Shaping a nanobody against a Bilophila RelE/ParE family toxin

The target is a RelE/ParE family toxin from a type II toxin-antitoxin system of Bilophila, and the sequence used here may be one domain of it. The site combines helix, strand and loop residues, and includes the toxin's C-terminal tail.

Target sequence: MSADQYYKVNWLRLALRDMREIATYIAQDSPKAGKAVVERIWQEGQRLCSLADRGRPGRVPGTRELVLDGLPYFLAYRVKGRTVQILRVIHTSRQWPLQ

Starting nanobody (VHH): QVQLQESGGGLVQAGGSLRLSCAGSGRTSGIFNMAWFRQAPGKEREFVSSIIRDDGGTVYRDSVKGRFTIARDNAANAVYLQMNSLKPEDTAVYYCAAFDLYELRFYWGQGTQVTVSS

Backbone model:
Amino acid sequence: MSADQYYKVNWLRLALRDMREIATYIAQDSPKAGKAVVERIWQEGQRLCSLADRGRPGRVPGTRELVLDGLPYFLAYRVKGRTVQILRVIHTSRQWPLQ
Amino acid sequence: QVQLQESGGGLVQAGGSLRLSCAGSGRTSGIFNMAWFRQAPGKEREFVSSIIRDDGGTVYRDSVKGRFTIARDNAANAVYLQMNSLKPEDTAVYYCAAFDLYELRFYWGQGTQVTVSS
């Protein structure tokens, strides 16, 4: 992607709900770990503003997937014009998509 | 649950046209996109085209670009596939699919046969 291509990153309501659920789940054992994981997921998603093509073509047509290094999550997202829309935050052990 | 019903398949001569329809019913509030897939005898099911429900963004398989057009009617929960310049290799059962972003799953219709004779 050219260096002059910058995207706005928009987290859909469902993706924000995923983030809260991840934080809540991990925080049951470690509030500090829950916060840290969610902050890393947020930071990785925000980097799509300059790396929108970094994810691979997704299993659902019209989407892309970004596997988050060192975390058991990936982002399902799409590019619409100059906006990256983060659709969901999905645990890598989850069956996706269900057929 | 979403239920999908295809129609419009049939037999057509090469170079001809067909219009497929897919009507959705049931709980459709989570549907992100609707799509057409096809499966020829002895082959894997393959993607043909999709349309995003909210903004109409489309994707086409390369081999159908310029010949097929997908369209939507959100009020009717319907999607259509206009197939022009049909070739014998387009012969397949065509399936309508809908992806629910909330449930993270596809729903499938029963399929409609398209046969293109040379």
């Amino acid at each position: 992607m050219s260096a002059d291509q910058y995207y706005k990153v928009n987290w859909l309501r469902l993706a924000l709900r995923d983030m809260r659920e991840i934080a809540t789940y991990i925080a049951q054992d470690s509030p500090k770990a829950g916060k840290a994981v969610v902050e890393r997921i947020w930071q990785e998603g925000q980097r799509l503003c300059s790396l929108a093509d970094r994810g691979r073509p997704g299993r659902v047509p019209g989407t892309r997937e970004l596997v988050l290094d060192g975390l058991p999550y990936f982002l399902a997202y799409r590019v619409k014009g100059r906006t990256v829309q983060i659709l969901r935050v999905i645990h890598t052990s989850r069956q996706w998509p269900l057929q | 649950q979403v239920q999908l019903q295809e129609s419009g398949g049939g037999l057509v001569q090469a170079g001809g046209s067909l219009r497929l329809s897919c009507a959705g019913s049931g709980r459709t509030s989570g549907i992100f996109n609707m799509a057409w897939f096809r499966q020829a005898p002895g082959k894997e099911r393959e993607f043909v085209s999709s349309i995003i429900r909210d903004d109409g963004g489309t994707v086409y398989r390369d081999s159908v670009k310029g010949r097929f057009t997908i369209a939507r009617d959100n009020a009717a929960n319907a999607v259509y596939l206009q197939m022009n310049s049909l070739k014998p290799e387009d012969t397949a059962v065509y399936y309508c699919a809908a992806f629910d972003l909330y449930e993270l799953r596809f729903y499938w219709g029963q399929g409609t046969q398209v046969t293109v004779s040379s």

All structures here are computed, and every verdict on binding is a prediction from the modelled interface rather than a measurement. Residues are numbered sequentially along each chain, not by an antibody scheme.

The nanobody meets the toxin mainly through its binding loops: CDR1 lies by target Pro61 and Thr63, CDR2 by Arg78 and Lys80, and CDR3 stretches from Leu14 to the tail. Each round makes a substitution in the current lead, the best design so far, and is judged against it.

Round 1. What does Leu101Ile in the binder's CDR3 do?

Result: Predicted affinity decreases. Leucine rests against target Leu14, Leu87 and Arg88. Isoleucine keeps the backbone hydrogen bond to Arg88 but loses Leu87, and neighbouring binder Tyr102 comes away from target Arg17. The two side chains are isomers, so branching closer to the backbone probably spoils the fit. Leu101 stays.

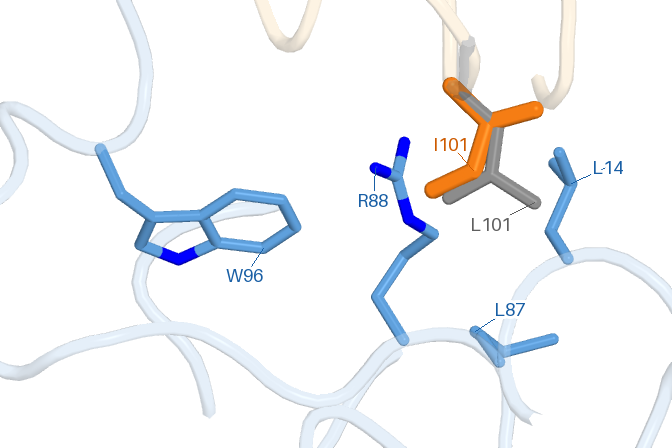
Leu101Ile beside target Leu14, Leu87, Arg88 and Trp96, with the old side chain gray, the new one orange and target residues blue. Throughout, dashed lines are the polar contacts of just the one model drawn; the text goes by what most predictions agree on, which may be fewer bonds.

Round 2. How does the binder fare with Asp55Gln in CDR2?

Result: It is far less likely to bind, by the model. Aspartate forms salt bridges with Arg78 and Lys80 on a target strand, whereas the glutamine variant cannot be placed reliably on the toxin. Losing a negative charge beside these basic residues is the likely cause.

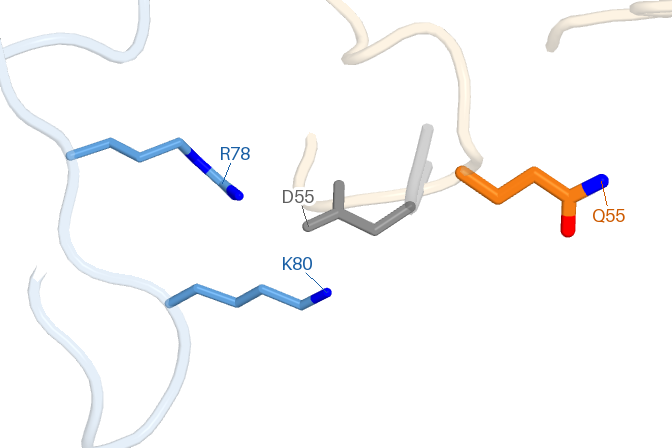
Asp55Gln, laid onto the earlier design's pose, near target Arg78 and Lys80.

Round 3. What follows from Phe99Asn in CDR3?

Result: Predicted affinity decreases sharply. The binder's phenylalanine lies against target Val60, Trp96 and Pro97, a hydrophobic cluster where a loop meets the tail. With asparagine, no trustworthy arrangement of the complex emerges. A small polar amide is presumably a poor cover for that surface.

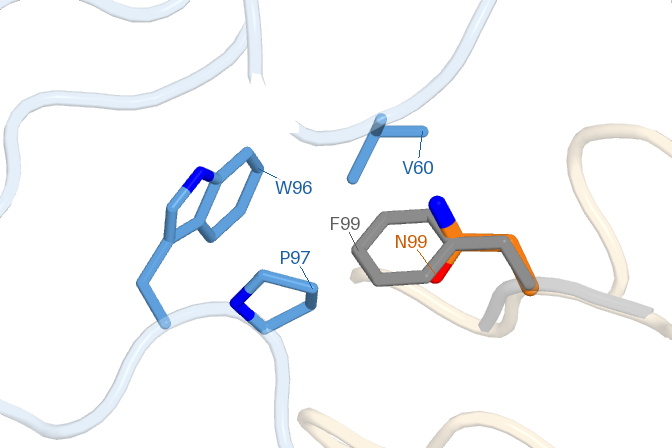
Phe99Asn, overlaid on the earlier design's pose, with target Val60, Trp96 and Pro97.

Round 4. Further along CDR3, what is the effect of Arg105Tyr?

Result: It is predicted to impair binding severely. Arginine leans on target Leu98, and the tyrosine variant has no dependable binding position. That modest contact does not explain so large a loss, though a rigid ring may fit badly where a flexible chain lay.

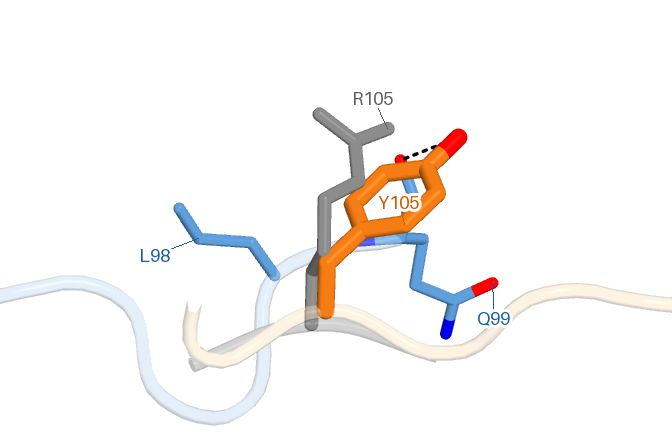
Arg105Tyr next to target Leu98 and Gln99.

Round 5. What happens when Phe99Trp puts a larger ring in CDR3?

Result: The design is much less likely to bind, by the model. Tryptophan still meets target Val60 and Trp96 but gives up Pro97. Elsewhere, binder Asp55 loses its salt bridge to target Lys80, and binder Tyr102 leaves target Arg17. The extra bulk seems to disturb the wider interface. The starting design remains the current lead.

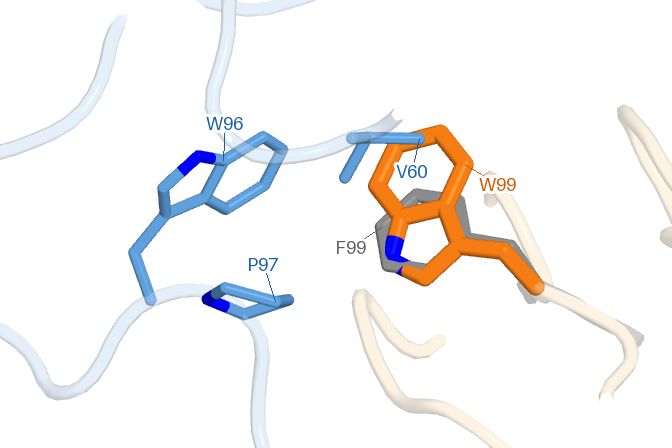
Phe99Trp among target Val60, Trp96 and Pro97.

Round 6. How does the binder respond to Leu104Glu in CDR3?

Result: Predicted affinity increases. Leucine lay against target Arg88, Ile90, Arg94 and Trp96, with no charge to offer the arginines. Glutamate forms salt bridges with Arg88 and Arg94, packs against Arg88, Trp96 and Leu98, and retains the main-chain hydrogen bond with Leu98.

The Ile90 contact goes, as does the backbone hydrogen bond between binder Phe106 and target Leu98, but the charge pairing apparently outweighs these losses. Glu104 is carried forward in the current lead.

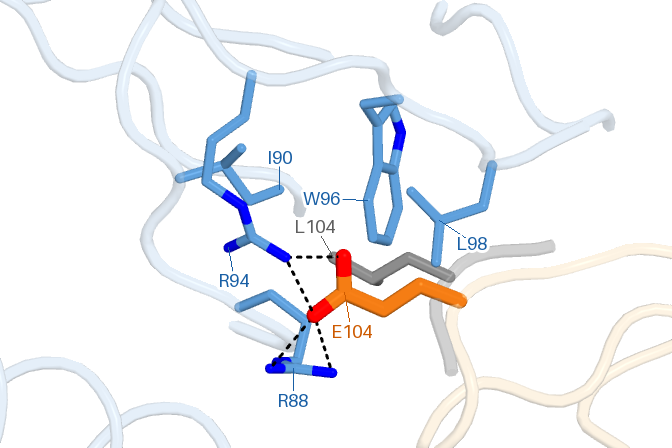
Leu104Glu with target Arg88, Ile90, Arg94, Trp96 and Leu98.

Round 7. What comes of Phe99Leu, which keeps this CDR3 position hydrophobic?

Result: Predicted affinity falls steeply. Phenylalanine spanned target Val60, Trp96 and Pro97, while the leucine variant finds no convincing fit on the toxin. Hydrophobicity alone appears insufficient, and the flat face of the ring may be what suits the tryptophan and proline.

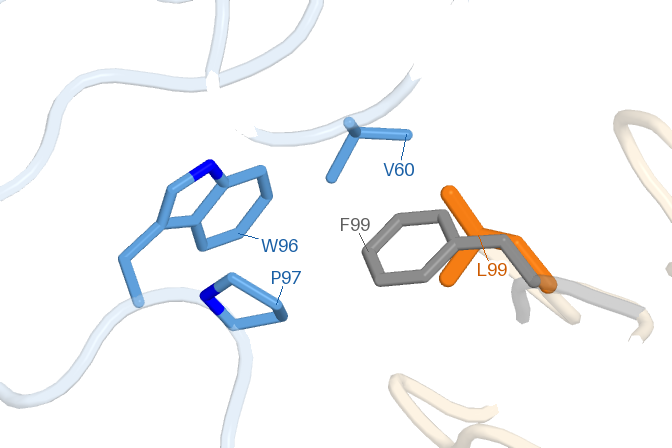
Phe99Leu, set onto the earlier design's pose, beside target Val60, Trp96 and Pro97.

Round 8. What does lengthening a CDR2 acid through Asp55Glu do?

Result: The change is predicted to impair binding. In the current lead, Asp55 makes a salt bridge with target Arg78 and simply rests against Lys80. Glutamate does the same, so the contacts do not explain the decline. One possibility is that the longer, more flexible chain costs more to hold in place.

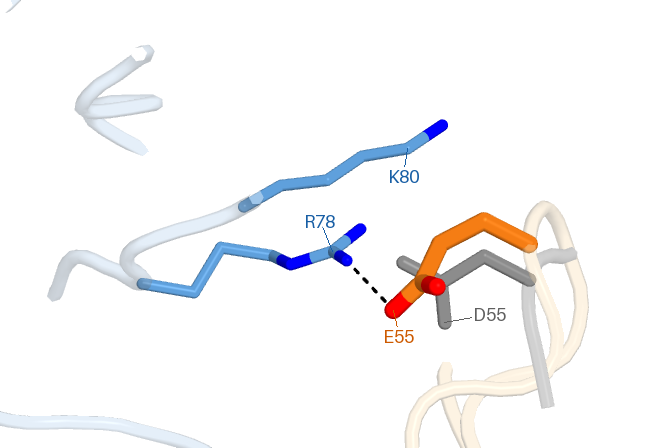
Asp55Glu facing target Arg78 and Lys80.

Round 9. How does Ser50Pro in CDR2 turn out?

Result: By the model, binding becomes far less likely. Serine only grazes target Pro61, yet the proline variant cannot be positioned with any certainty. Proline restricts the backbone and removes its amide hydrogen, so the damage may be to the nanobody's own shape.

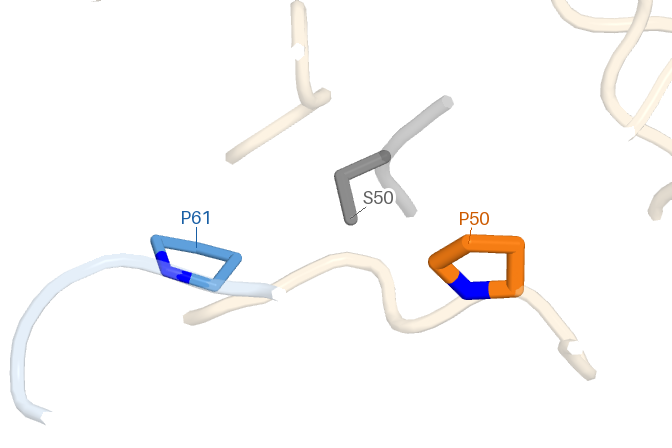
Ser50Pro, laid onto the earlier design's pose, near target Pro61.

Round 10. Back in CDR3, what is the effect of Phe99Val?

Result: There is a large decrease in predicted affinity. Valine reaches target Val60 but not Trp96 or Pro97. Binder Phe32, Phe37 and Leu101 gain contact with target Val60, Pro61 and Trp96 respectively, while binder Leu101 and Glu104 lose their packing on target Arg88 and Leu98. The interface seems to settle around the smaller residue without making up for the missing ring.

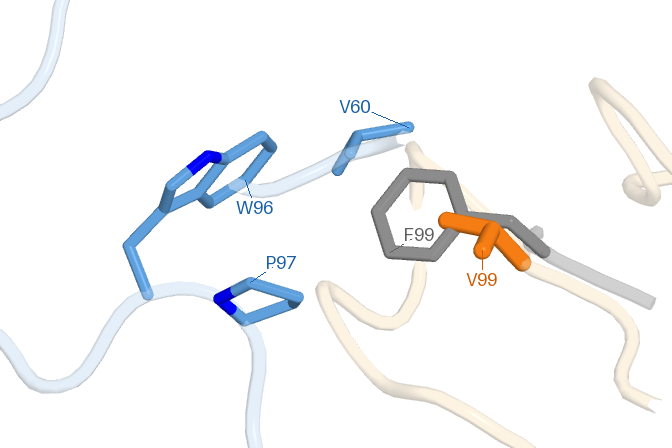
Phe99Val with target Val60, Trp96 and Pro97.

Round 11. What happens when Phe106Tyr adds a hydroxyl in CDR3?

Result: The design is more likely to bind, by the model. Both rings sit against target Pro97 and no new hydrogen bond appears, so the contacts leave the gain unexplained. The hydroxyl may suit a partly exposed spot while the ring preserves the packing. Tyr106 joins Glu104 in the current lead.

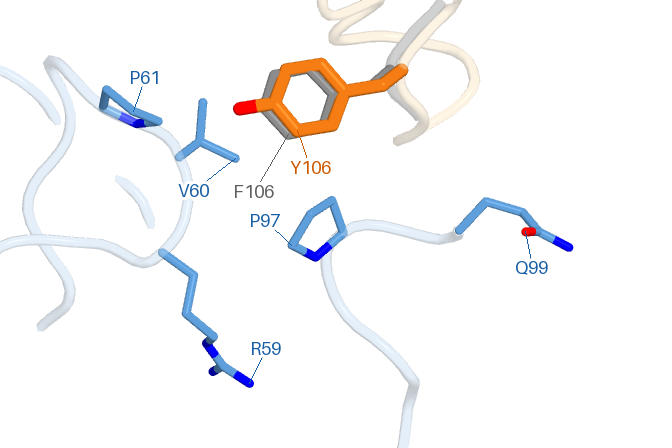
Phe106Tyr amid target Arg59, Val60, Pro61, Pro97 and Gln99.

Round 12. What does Ser50His in CDR2 bring?

Result: It is predicted to impair binding greatly. Serine sat at the fringe of target Pro61, and with histidine the modelled complex is too uncertain to interpret. Taken with the proline result, this suggests a position that needs a small residue with an ordinary backbone.

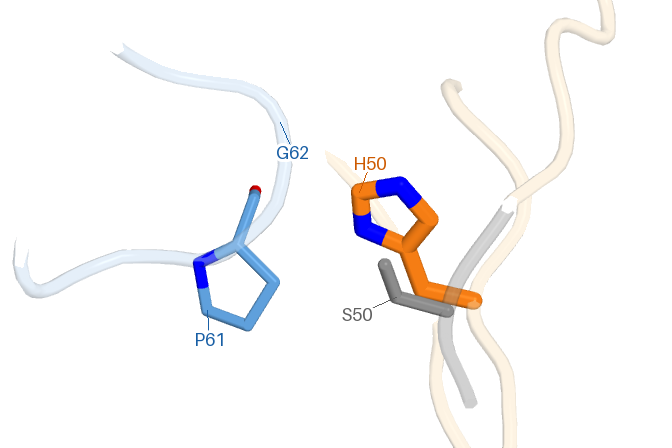
Ser50His close to target Pro61 and Gly62.

Round 13. In CDR1, how does Asn33Leu fare?

Result: Predicted affinity is about the same. Asparagine hydrogen bonds to the backbone of target Pro61, whereas leucine merely brushes Val60 and Pro61. The bond may be worth little overall, since an amide must shed water to form it. The current lead keeps Asn33.

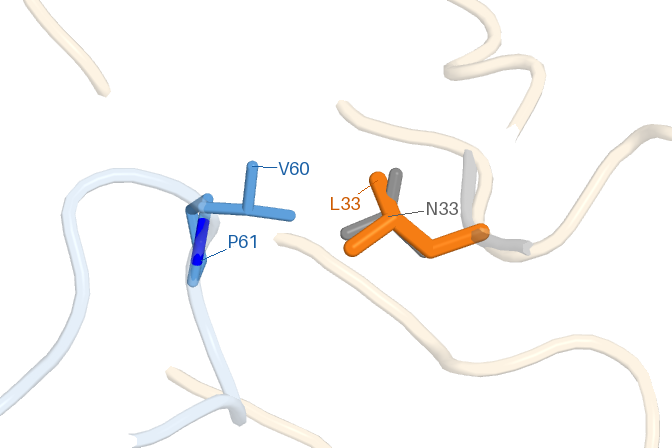
Asn33Leu beside target Val60 and Pro61.

Round 14. What follows when Glu103Leu removes a charge from CDR3?

Result: The design is about as likely to bind as before, by the model. Either side chain makes only glancing contact with target Leu98, which probably explains why such different chemistry matters so little. Glu103 is retained.

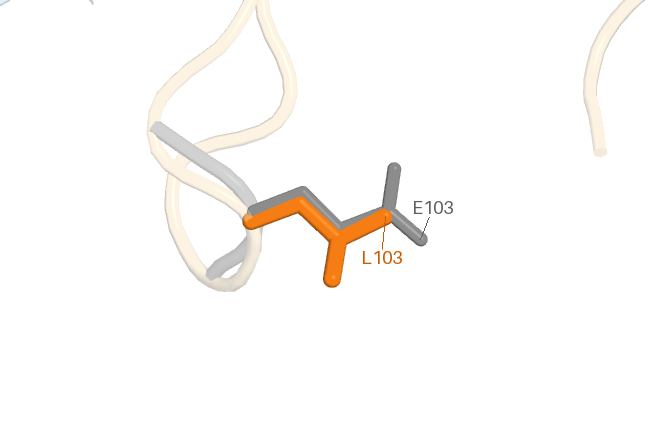
Glu103Leu, with no target residue near enough to be drawn.

Round 15. What happens when Phe99Tyr adds a hydroxyl to another CDR3 ring?

Result: Predicted affinity drops a long way. Tyrosine meets target Val60, Trp96 and Pro97 just as phenylalanine did, but binder Glu104 loses its packing on target Leu98 and ends up near the like charge of target Asp18. The hydroxyl may be hard to accommodate in this hydrophobic cluster, forcing an unfavourable adjustment of the loop. Phe99 stays.

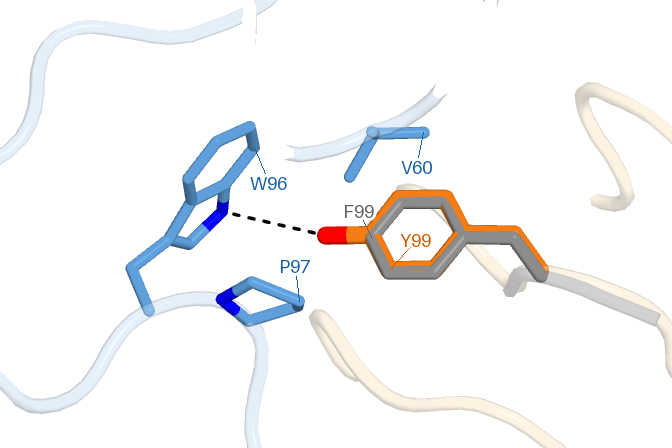
Phe99Tyr against target Val60, Trp96 and Pro97.

Round 16. How does Asn33Ile in CDR1 compare with the current lead?

Result: It is less likely to bind, by the model. Isoleucine forfeits the hydrogen bond to target Pro61 and only skims Val60 and Pro61. Leucine did likewise without penalty, so the bond alone is an unlikely explanation. Here binder Phe32 also leaves target Thr63, and binder Asp54 loses the salt bridge it makes with target Arg78 in the current lead. Branching next to the backbone may unsettle these neighbours.

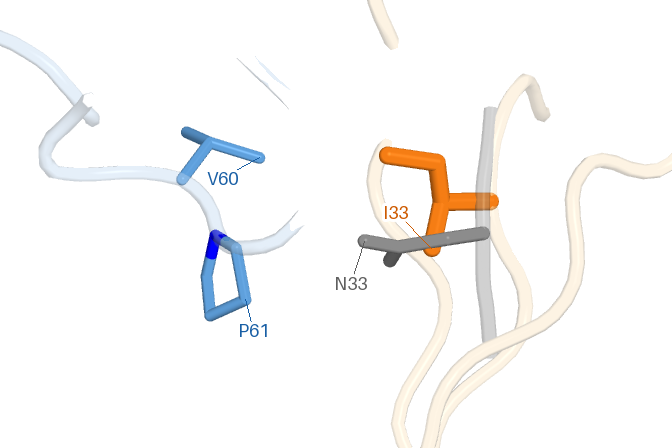
Asn33Ile next to target Val60 and Pro61.

Round 17. What is the outcome of Asp55Thr in CDR2?

Result: The substitution is predicted to impair binding heavily. Threonine still touches target Lys80 but cannot form the salt bridge with Arg78. Binder Ile52 also parts from Arg78, and binder Tyr102 loses its backbone hydrogen bond to target Arg88. Both neutral replacements at position 55 bring large losses and glutamate a milder one, suggesting that charge matters most and length next.

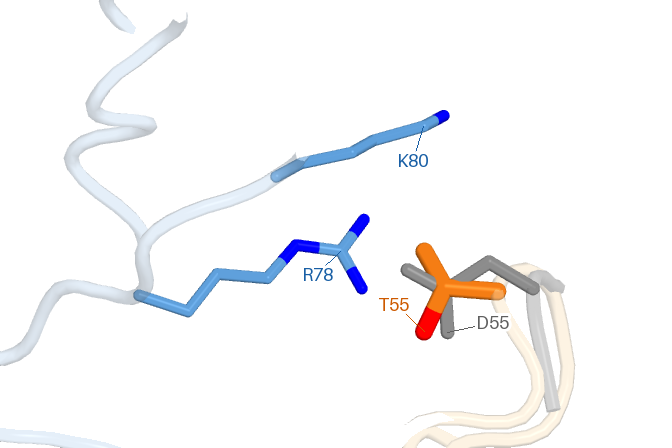
Asp55Thr with target Arg78 and Lys80.

The best design overall is Leu104Glu/Phe106Tyr. It has higher predicted affinity than the starting nanobody, and its interface is modelled with confidence.

Final sequence: QVQLQESGGGLVQAGGSLRLSCAGSGRTSGIFNMAWFRQAPGKEREFVSSIIRDDGGTVYRDSVKGRFTIARDNAANAVYLQMNSLKPEDTAVYYCAAFDLYEERYYWGQGTQVTVSS

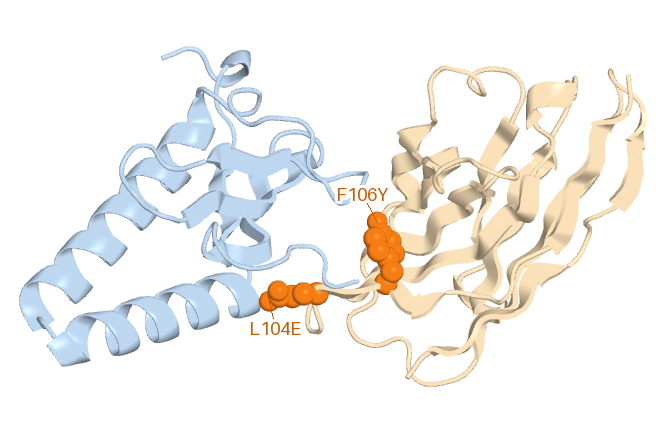
The whole final complex, with the target pale blue, the binder pale orange and the Leu104Glu/Phe106Tyr side chains as orange spheres.

Against this toxin, the predictions favor acidic side chains facing its arginines: binder Glu104 for target Arg88 and Arg94, and binder Asp54 and Asp55 for target Arg78. They strongly favor phenylalanine at binder position 99, on target Val60, Trp96 and Pro97, over every smaller, larger or more polar replacement tried. They also prefer binder Leu101 on target Leu14 and Leu87, binder Arg105 by target Leu98, and binder Tyr106 on target Pro97. Binder Phe32, Phe47, Ile52 and Tyr102 supply further packing, although no substitution tests them.

The predictions argue against neutralizing or lengthening binder Asp55, placing isoleucine at 33 or 101, putting tyrosine at 105, or replacing Ser50 with proline or histidine. Leucine is tolerated at 33 and 103 but offers no predicted gain. Overall, they favor a binder that keeps its closely fitted hydrophobic contacts and meets the target's nearby positive charges with acids.